Scientist: Our target is the UblA domain-containing autophagy protein ATG5 from Colletotrichum. The site spans helices and loops, mixing hydrophobic and charged side chains.

The target sequence is: MDSIPQTLWDAKVPLHITHPSHPNTPLITSLPRFSYLALLVPRCSAFFRSQVSAFHHEELLLRNLPLGLLVDLYQPSLPWRLTVSDGDSWDISDTFLNCVKEVS

The starting minibinder, 92 residues long, is: SEMEREIFEAVEELFRRLEERVKRPKSLEEVLDELENLTNQVFRVLVRAFKKYRVLSEEEKRLYMDIVMRVLAMTEAFQREQVREFLRRKSS

Predicted structure:
């Protein structure tokens, strides 16, 4: 079985994530282009002490698409400044995140 | 492995079905809806396999994670191509 090429992991998108209730306390991270913002939901929820369920570019609710595709669509300045919001999450994403968390 | 084969076959079938559906898209928004639904379907394939094969040992977890990463990379490449194809058709 071949491992994932290092070039895929080296192509990371830098993110600057804020919660409206804590605007001066950003979560600074990066993800590969093939990853999803949904994978950050547990980390964001813990960091902001809220039930994070969605990400916004400016005021636009971002779809559950690969991060790289979102970057291509919106062409943001880097690091990409995102805002999170609370509420119901993507249900299938939560189940998937639990599977990934258990194996890591 | 049987898990790997089952996952890739299911994901590739999802791609084929999406290609058929987007031959008749009404708008970019509708294409993005299809791509977002594909993301959810791929996640379901991965979750079902995790549960079916009872991924427990450290070796099984490493195999599963390797498969996950490869599937996510493949899905992103596929979705990016679908957007590019859509934009190409609109410009012609």
């Amino acid at each position: 079985m071949d491992s994932i090429p290092q070039t895929l992991w080296d192509a990371k998108v830098p993110l600057h994530i804020t919660h409206p209730s804590h605007p001066n306390t950003p979560l600074i991270t990066s993800l590969p282009r093939f990853s999803y913002l949904a994978l950050l939901v547990p980390r964001c929820s813990a960091f902001f002490r809220s039930q994070v369920s969605a990400f916004h570019h400016e005021e636009l609710l971002l779809r559950n698409l690969p991060l790289g595709l979102l970057v291509d669509l919106y062409q943001p300045s880097l690091p990409w400044r995102l805002t999170v919001s609370d509420g119901d999450s993507w249900d299938i994403s939560d189940t998937f995140l639990n599977c990934v968390k258990e194996v890591s | 492995s049987e898990m790997e084969r089952e996952i890739f076959e299911a994901v590739e079938e999802l791609f084929r079905r999406l290609e058929e559906r987007v031959k008749r898209p009404k708008s970019l928004e509708e294409v993005l809806d299809e791509l977002e639904n594909l993301t959810n379907q791929v996640f379901r394939v991965l979750v079902r396999a995790f549960k079916k094969y009872r991924v427990l040992s450290e070796e099984e977890k490493r195999l599963y994670m390797d498969i996950v990463m490869r599937v996510l990379a493949m899905t992103e490449a596929f979705q990016r191509e679908q957007v590019r194809e859509f934009l190409r058709r609109k410009s012609s």

Colleague: All structures and binding outcomes here are computed, not measured. Each trial alters the parent, the best design so far, and only improvements carry forward. Changes are always in the binder.

Scientist: What do E29Y and D33K do in helix 2?

Colleague: The predicted effect is negative. Both original acids form salt bridges with target Arg63. Tyr29 still hydrogen-bonds to it, but Lys33 puts like charges together, a plausible penalty.

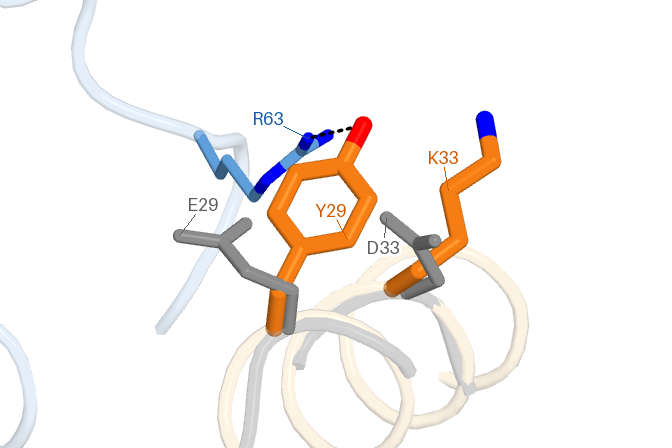
E29Y and D33K beside target Arg63, with old side chains gray, new ones orange and target residues blue. Here and below, any dashes link polar atoms that lie close in one sampled model; the discussion ignores those that don't recur across predictions.

Scientist: And A73Q with E76Y, in helix 3?

Colleague: They are expected to help, giving a new parent. Position 73 touches target Phe34 either way. Tyr76 trades a salt bridge with target Arg33 for a hydrogen bond and adds packing against Trp9, Arg33 and Gly68. That broader coverage may explain the gain.

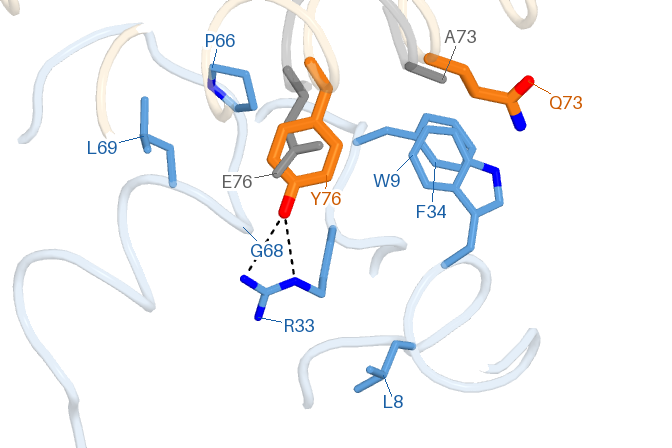
E76Y and A73Q near target Trp9, Arg33, Phe34 and Pro66.

Scientist: What about E36L in helix 2 with R80W in helix 3?

Colleague: The predicted effect is strongly negative. Leu36 loses glutamate's salt bridge to target Arg63 and hydrogen bond to the Asn64 backbone. Trp80 reaches target Ile4, Leu69 and Asp72, apparently without compensating.

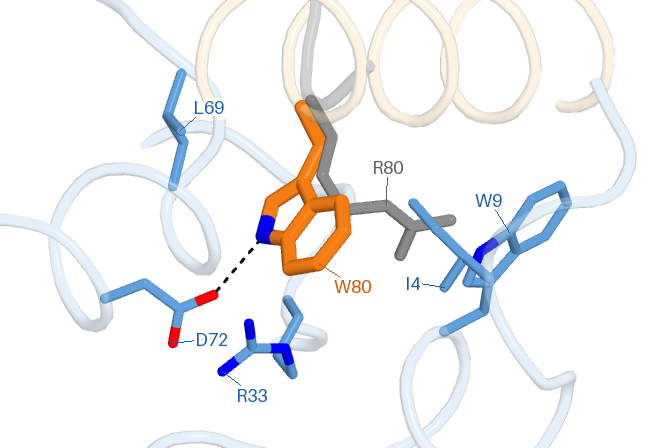
R80W near target Ile4, Leu69 and Asp72.

Scientist: How do L72F and L87R fare in helix 3?

Colleague: Their predicted effect is positive, and both carry forward. Leu72 meets only target Tyr36, whereas Phe72 nestles among Phe34, Tyr36, Leu39 and Phe96. Arg87 merely grazes target Leu73, so filling that hydrophobic patch is the likelier cause.

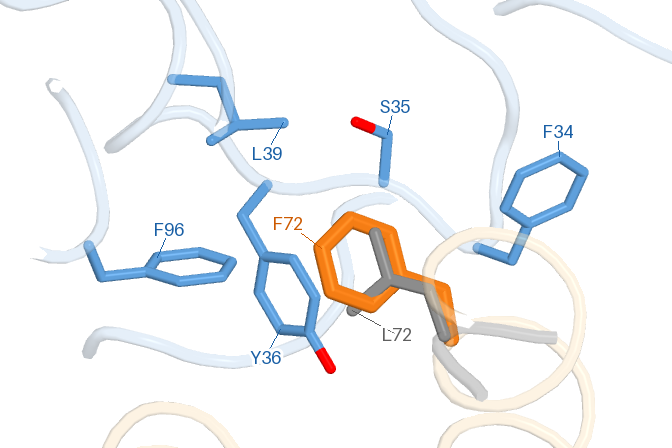
L72F among target Phe34, Tyr36, Leu39 and Phe96.

Scientist: And R44Q with V47A, in helix 2?

Colleague: Predicted binding is about unchanged, so the parent stays. Neither residue at 44 makes a lasting contact, and alanine at 47 still reaches target Thr95 and Phe96.

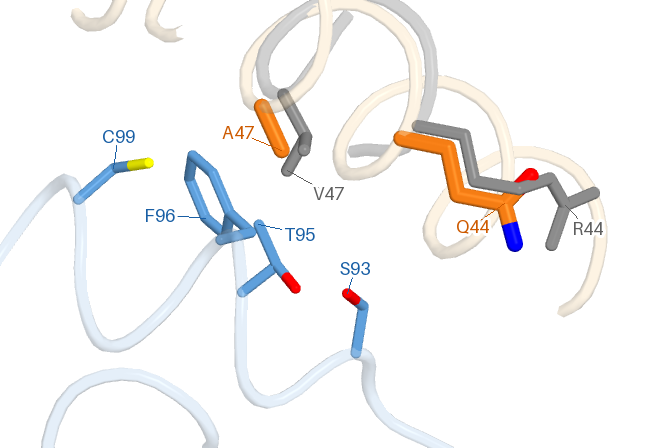
V47A and R44Q near target Thr95 and Phe96.

Scientist: What if F72L and Y76E restore those starting residues?

Colleague: That is expected to hurt. Leu72 retains only target Tyr36, while Glu76 gives up target Arg33, Gly68 and Leu69. Reduced packing probably matters, though this trial cannot separate the two positions.

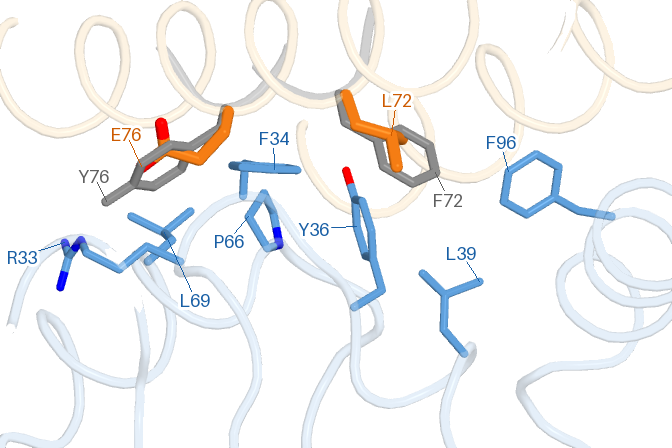
Y76E and F72L near target Arg33, Phe34, Tyr36 and Phe96.

Scientist: How about E36N and T39N in helix 2, plus V68I in helix 3?

Colleague: Together they are expected to help, and this becomes the parent. Asn36 loses the salt bridge to target Arg63, but both asparagines keep hydrogen bonds to the target's Asn64 backbone. Asn39 adds one to target Tyr36, and Ile68 brushes target Val100. The added bond may contribute, but no change is isolated.

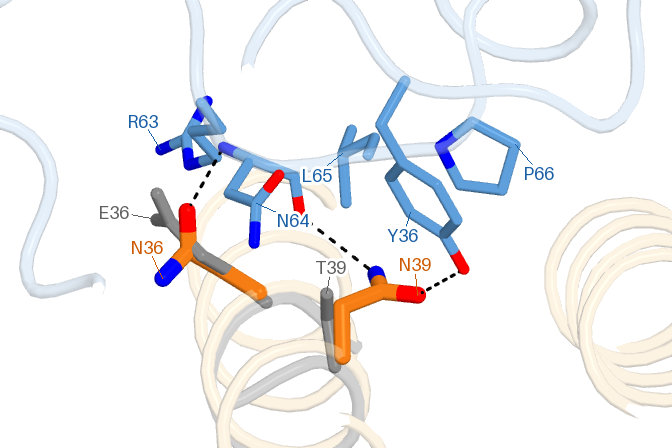
T39N and E36N beside target Tyr36, Arg63 and Asn64.

Scientist: What follows from Y64N and M65G in helix 3?

Colleague: A large negative effect is predicted. Both original side chains rest against target Val103; their replacements scarcely reach it, and the binder shifts. Glycine may also destabilize the helix.

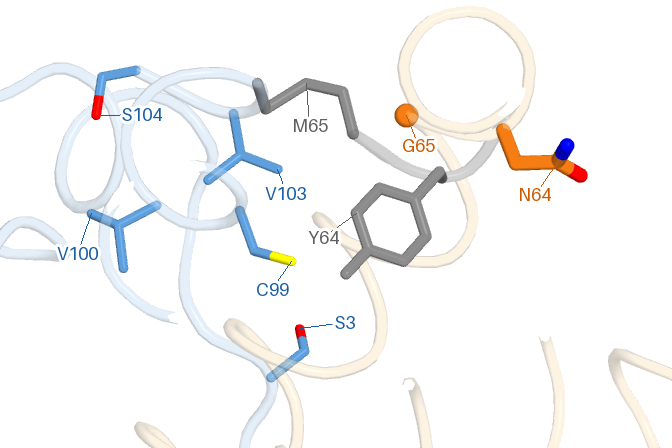
M65G and Y64N near target Val100 and Val103.

Scientist: And F72I with Y76L?

Colleague: They are expected to hurt badly. The parent's rings cover the target around Phe34, Tyr36 and Pro66. Smaller aliphatic groups may fit poorly there, but the variant has no reliable placement from which to read contacts.

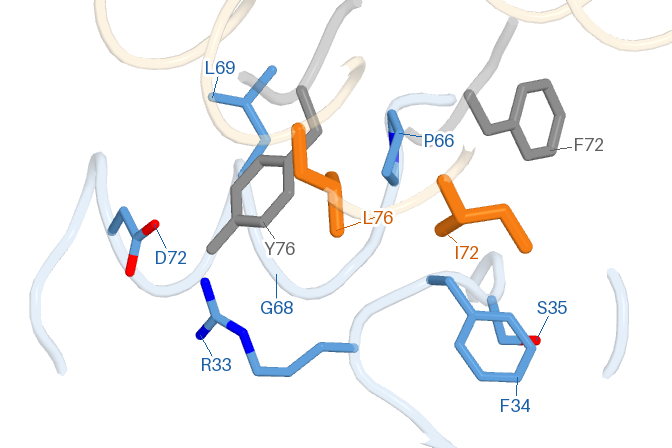
Y76L and F72I with target Arg33, Phe34 and Pro66.

Scientist: What do E29D and N39S do in helix 2?

Colleague: The predicted effect is neutral, leaving the parent in place. Asp29 keeps the salt bridge to target Arg63. Ser39 still bonds to the target's Asn64 backbone but no longer to Tyr36, suggesting that the latter hydrogen bond is dispensable.

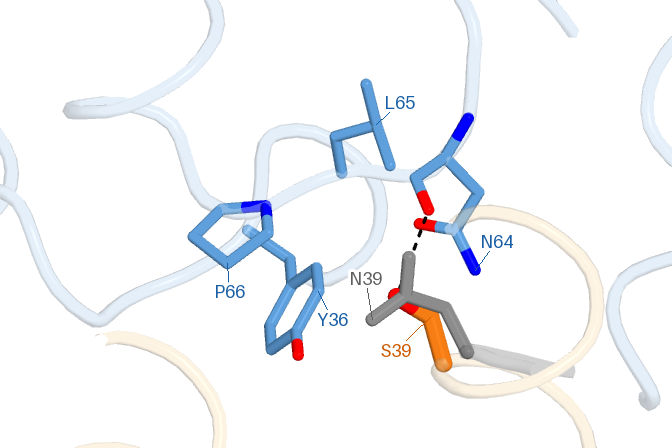
N39S beside target Tyr36 and Asn64.

Scientist: And K61R with M65K, in helix 3?

Colleague: This pair is expected to hurt greatly. Arg61 loses lysine's packing against target Glu102 and Val103. Lys65 leaves Val103 for a salt bridge with Glu102, while the binder shifts and loses contacts with target Asn64. The new charge pair seems a poor substitute.

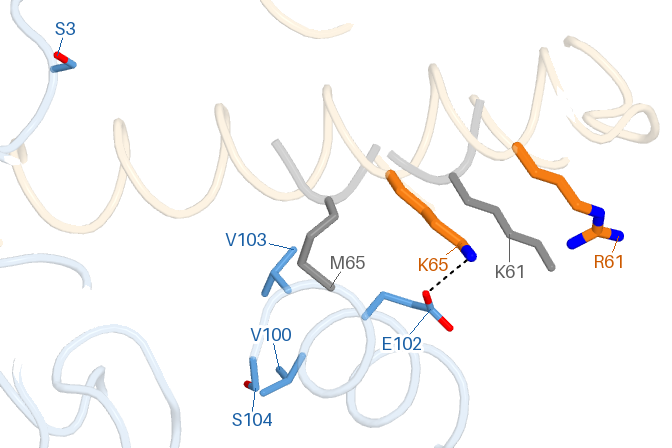
M65K and K61R near target Glu102 and Val103.

Scientist: What about N39Q, R44N and K61H, across both helices?

Colleague: The predicted effect is strongly negative. Gln39 keeps its hydrogen bonds, but binder Asn36 and Asn40 lose contacts with target Asn64, perhaps because glutamine is longer. His61 loses target Glu102 and Val103, another possible cause. Position 44 remains uninvolved in steady contacts.

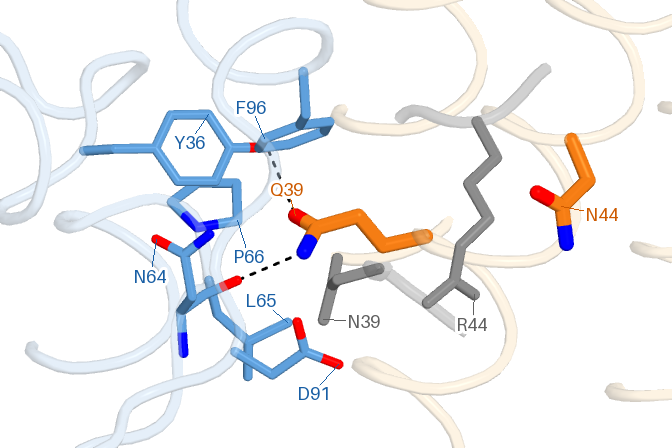
N39Q and R44N near target Tyr36, Asn64 and Phe96.

Scientist: How do L32Y and F43L fare in helix 2?

Colleague: They are expected to hurt severely. In the parent, Leu32 lies against target Arg63 and Leu73, and Phe43 against target Tyr36 and Phe96. The variant cannot be placed with confidence, so crowding at 32 and a gap at 43 are only guesses.

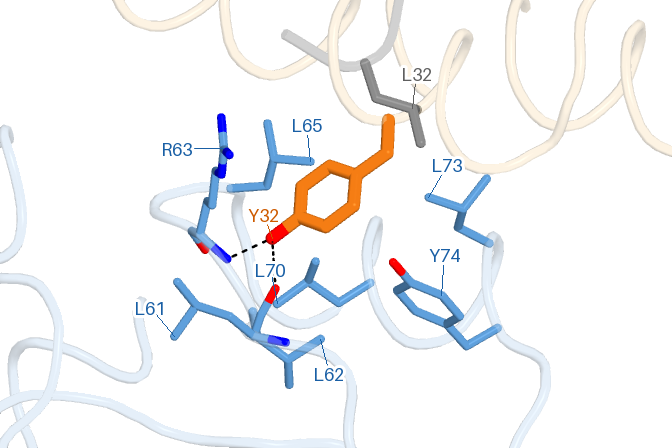
L32Y with target Arg63, Leu65 and Leu73.

Scientist: And K61R with I68V?

Colleague: Their predicted effect is large and negative. Arg61 again loses target Glu102 and Val103, although Val68 touches target Cys99 and Val103. Earlier parents carry valine too, which points toward position 61 without proving it responsible.

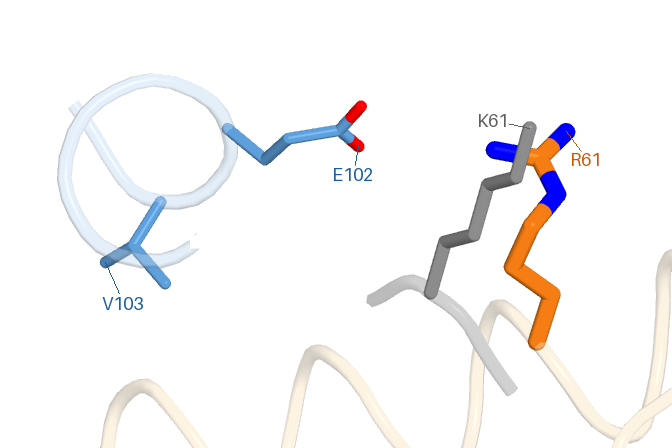
K61R beside target Glu102 and Val103.

Scientist: What about R48D in helix 2 with Y76E?

Colleague: Little difference is predicted, and the parent stays. Position 48 has no stable contact either way. Glu76 packs less than tyrosine but forms a salt bridge with target Arg33, which may compensate. This suggests that the earlier double reversion suffers mainly from losing binder Phe72, though the backgrounds differ.

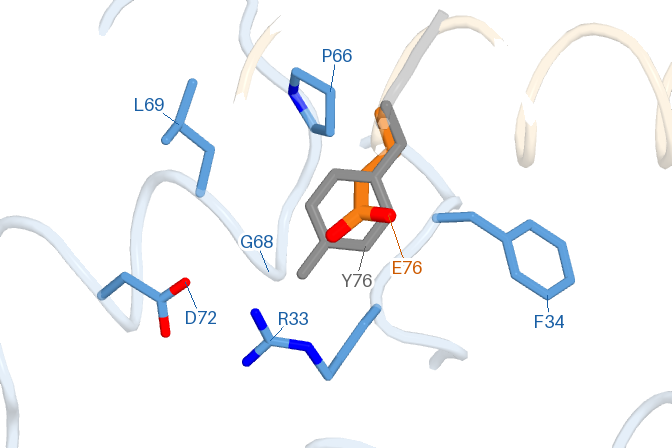
Y76E near target Arg33, Phe34 and Pro66.

Scientist: And L32K with F50S, in helix 2?

Colleague: A strongly negative effect is predicted. Lys32 only skims the surface around target Leu73. Ser50 touches target Thr95 but abandons the ring's contacts with Cys99, Glu102 and Val103. Losing hydrophobic packing at both ends is the likely cost.

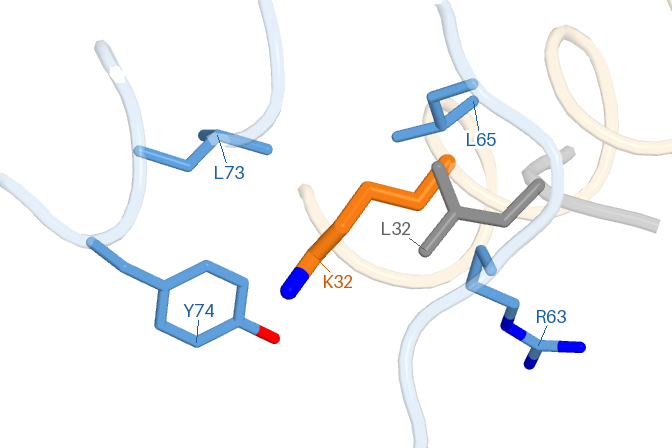
L32K near target Arg63, Leu65, Leu73 and Tyr74.

Scientist: What happens with L32R and, in helix 3, Q79H?

Colleague: They are expected to hurt considerably. His79 keeps target Pro66 and adds Leu69, but Arg32 loses leucine's contacts, and binder Glu29 loses its salt bridge. A positive charge may be unwelcome so close to target Arg63.

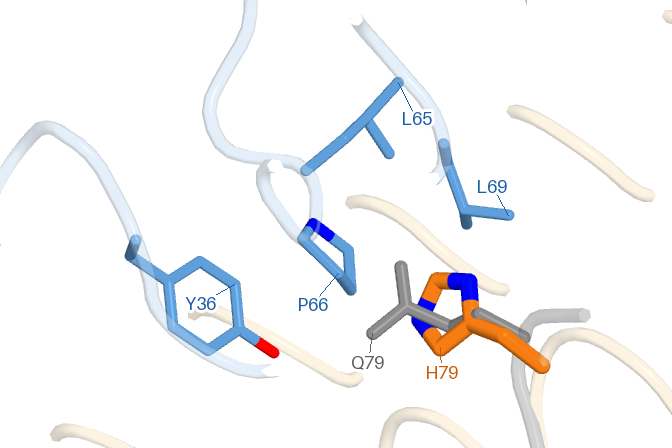
Q79H near target Pro66 and Leu69.

Scientist: And E29R in helix 2 with V83I in helix 3?

Colleague: Predicted binding hardly moves, so neither is kept. The salt bridge from 29 to target Arg63 disappears, as does packing from 83 onto target Leu69. Both look dispensable, making D33K the likelier problem in the first trial.

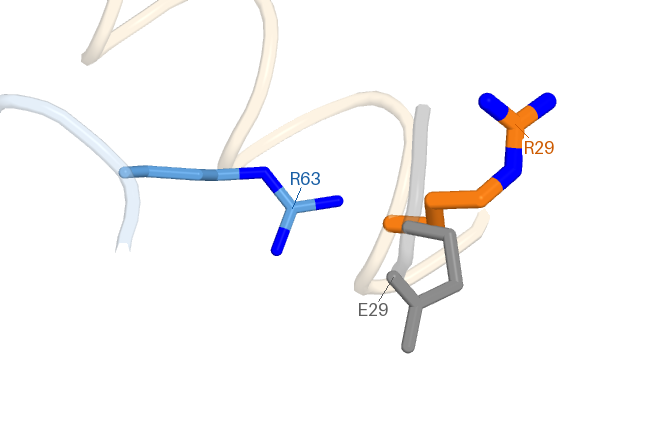
E29R beside target Arg63.

Scientist: What do N39Q and N40Q do in helix 2?

Colleague: The predicted effect is sharply negative. Gln39 keeps its hydrogen bonds but loses packing, Gln40 loses the bond to target Asn64, and the binder shifts, detaching its Asn36 from that loop. The longer amides probably fit this close approach poorly.

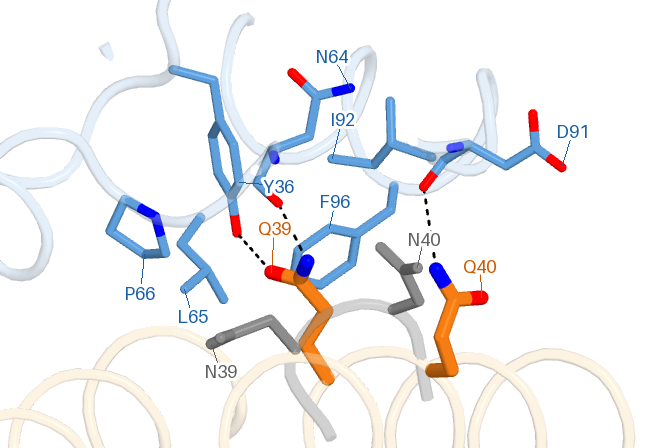
N39Q and N40Q near target Tyr36, Asn64 and Asp91.

Scientist: Which design comes out best overall?

Colleague: The one carrying E36N, T39N, V68I, L72F, A73Q, E76Y and L87R. Its predicted binding is far better than the start's, with a confidently modelled interface.

Its sequence is: SEMEREIFEAVEELFRRLEERVKRPKSLEEVLDELNNLNNQVFRVLVRAFKKYRVLSEEEKRLYMDIIMRVFQMTYAFQREQVREFRRRKSS

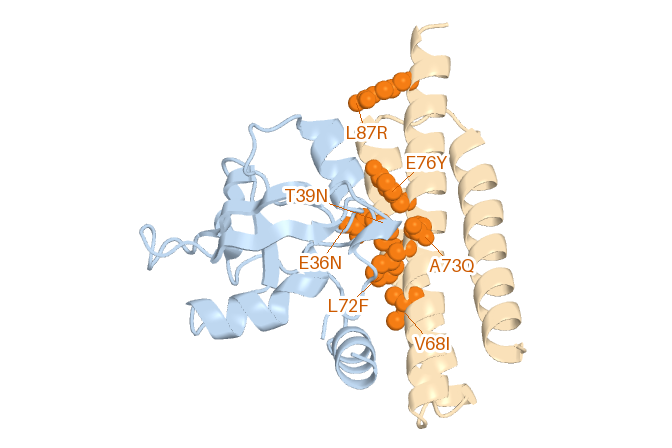
The final complex, with the target pale blue, the binder pale orange and changed side chains as orange spheres.

Scientist: So what does this target want from a binder?

Colleague: The predictions favor broad hydrophobic packing beside a compact polar patch, though grouped changes make each position's role an inference. Binder Phe72 and Phe43 cover target Tyr36 and Phe96. Binder Phe50, Lys61, Tyr64 and Met65 surround target Val103, and binder Leu32 meets target Arg63 and Leu73. Short hydrogen-bonding side chains suit binder positions 36, 39 and 40, along target Asn64, and an acid suits 33. Tyrosine fits 76, although glutamate can be tolerated.

The predictions disfavor positive charge at binder positions 32 and 33, leucine at 36, glutamine at 39, replacing Lys61 even with arginine, and shrinking the main hydrophobic side chains. Positions 29, 44, 47, 48 and 83 appear more forgiving.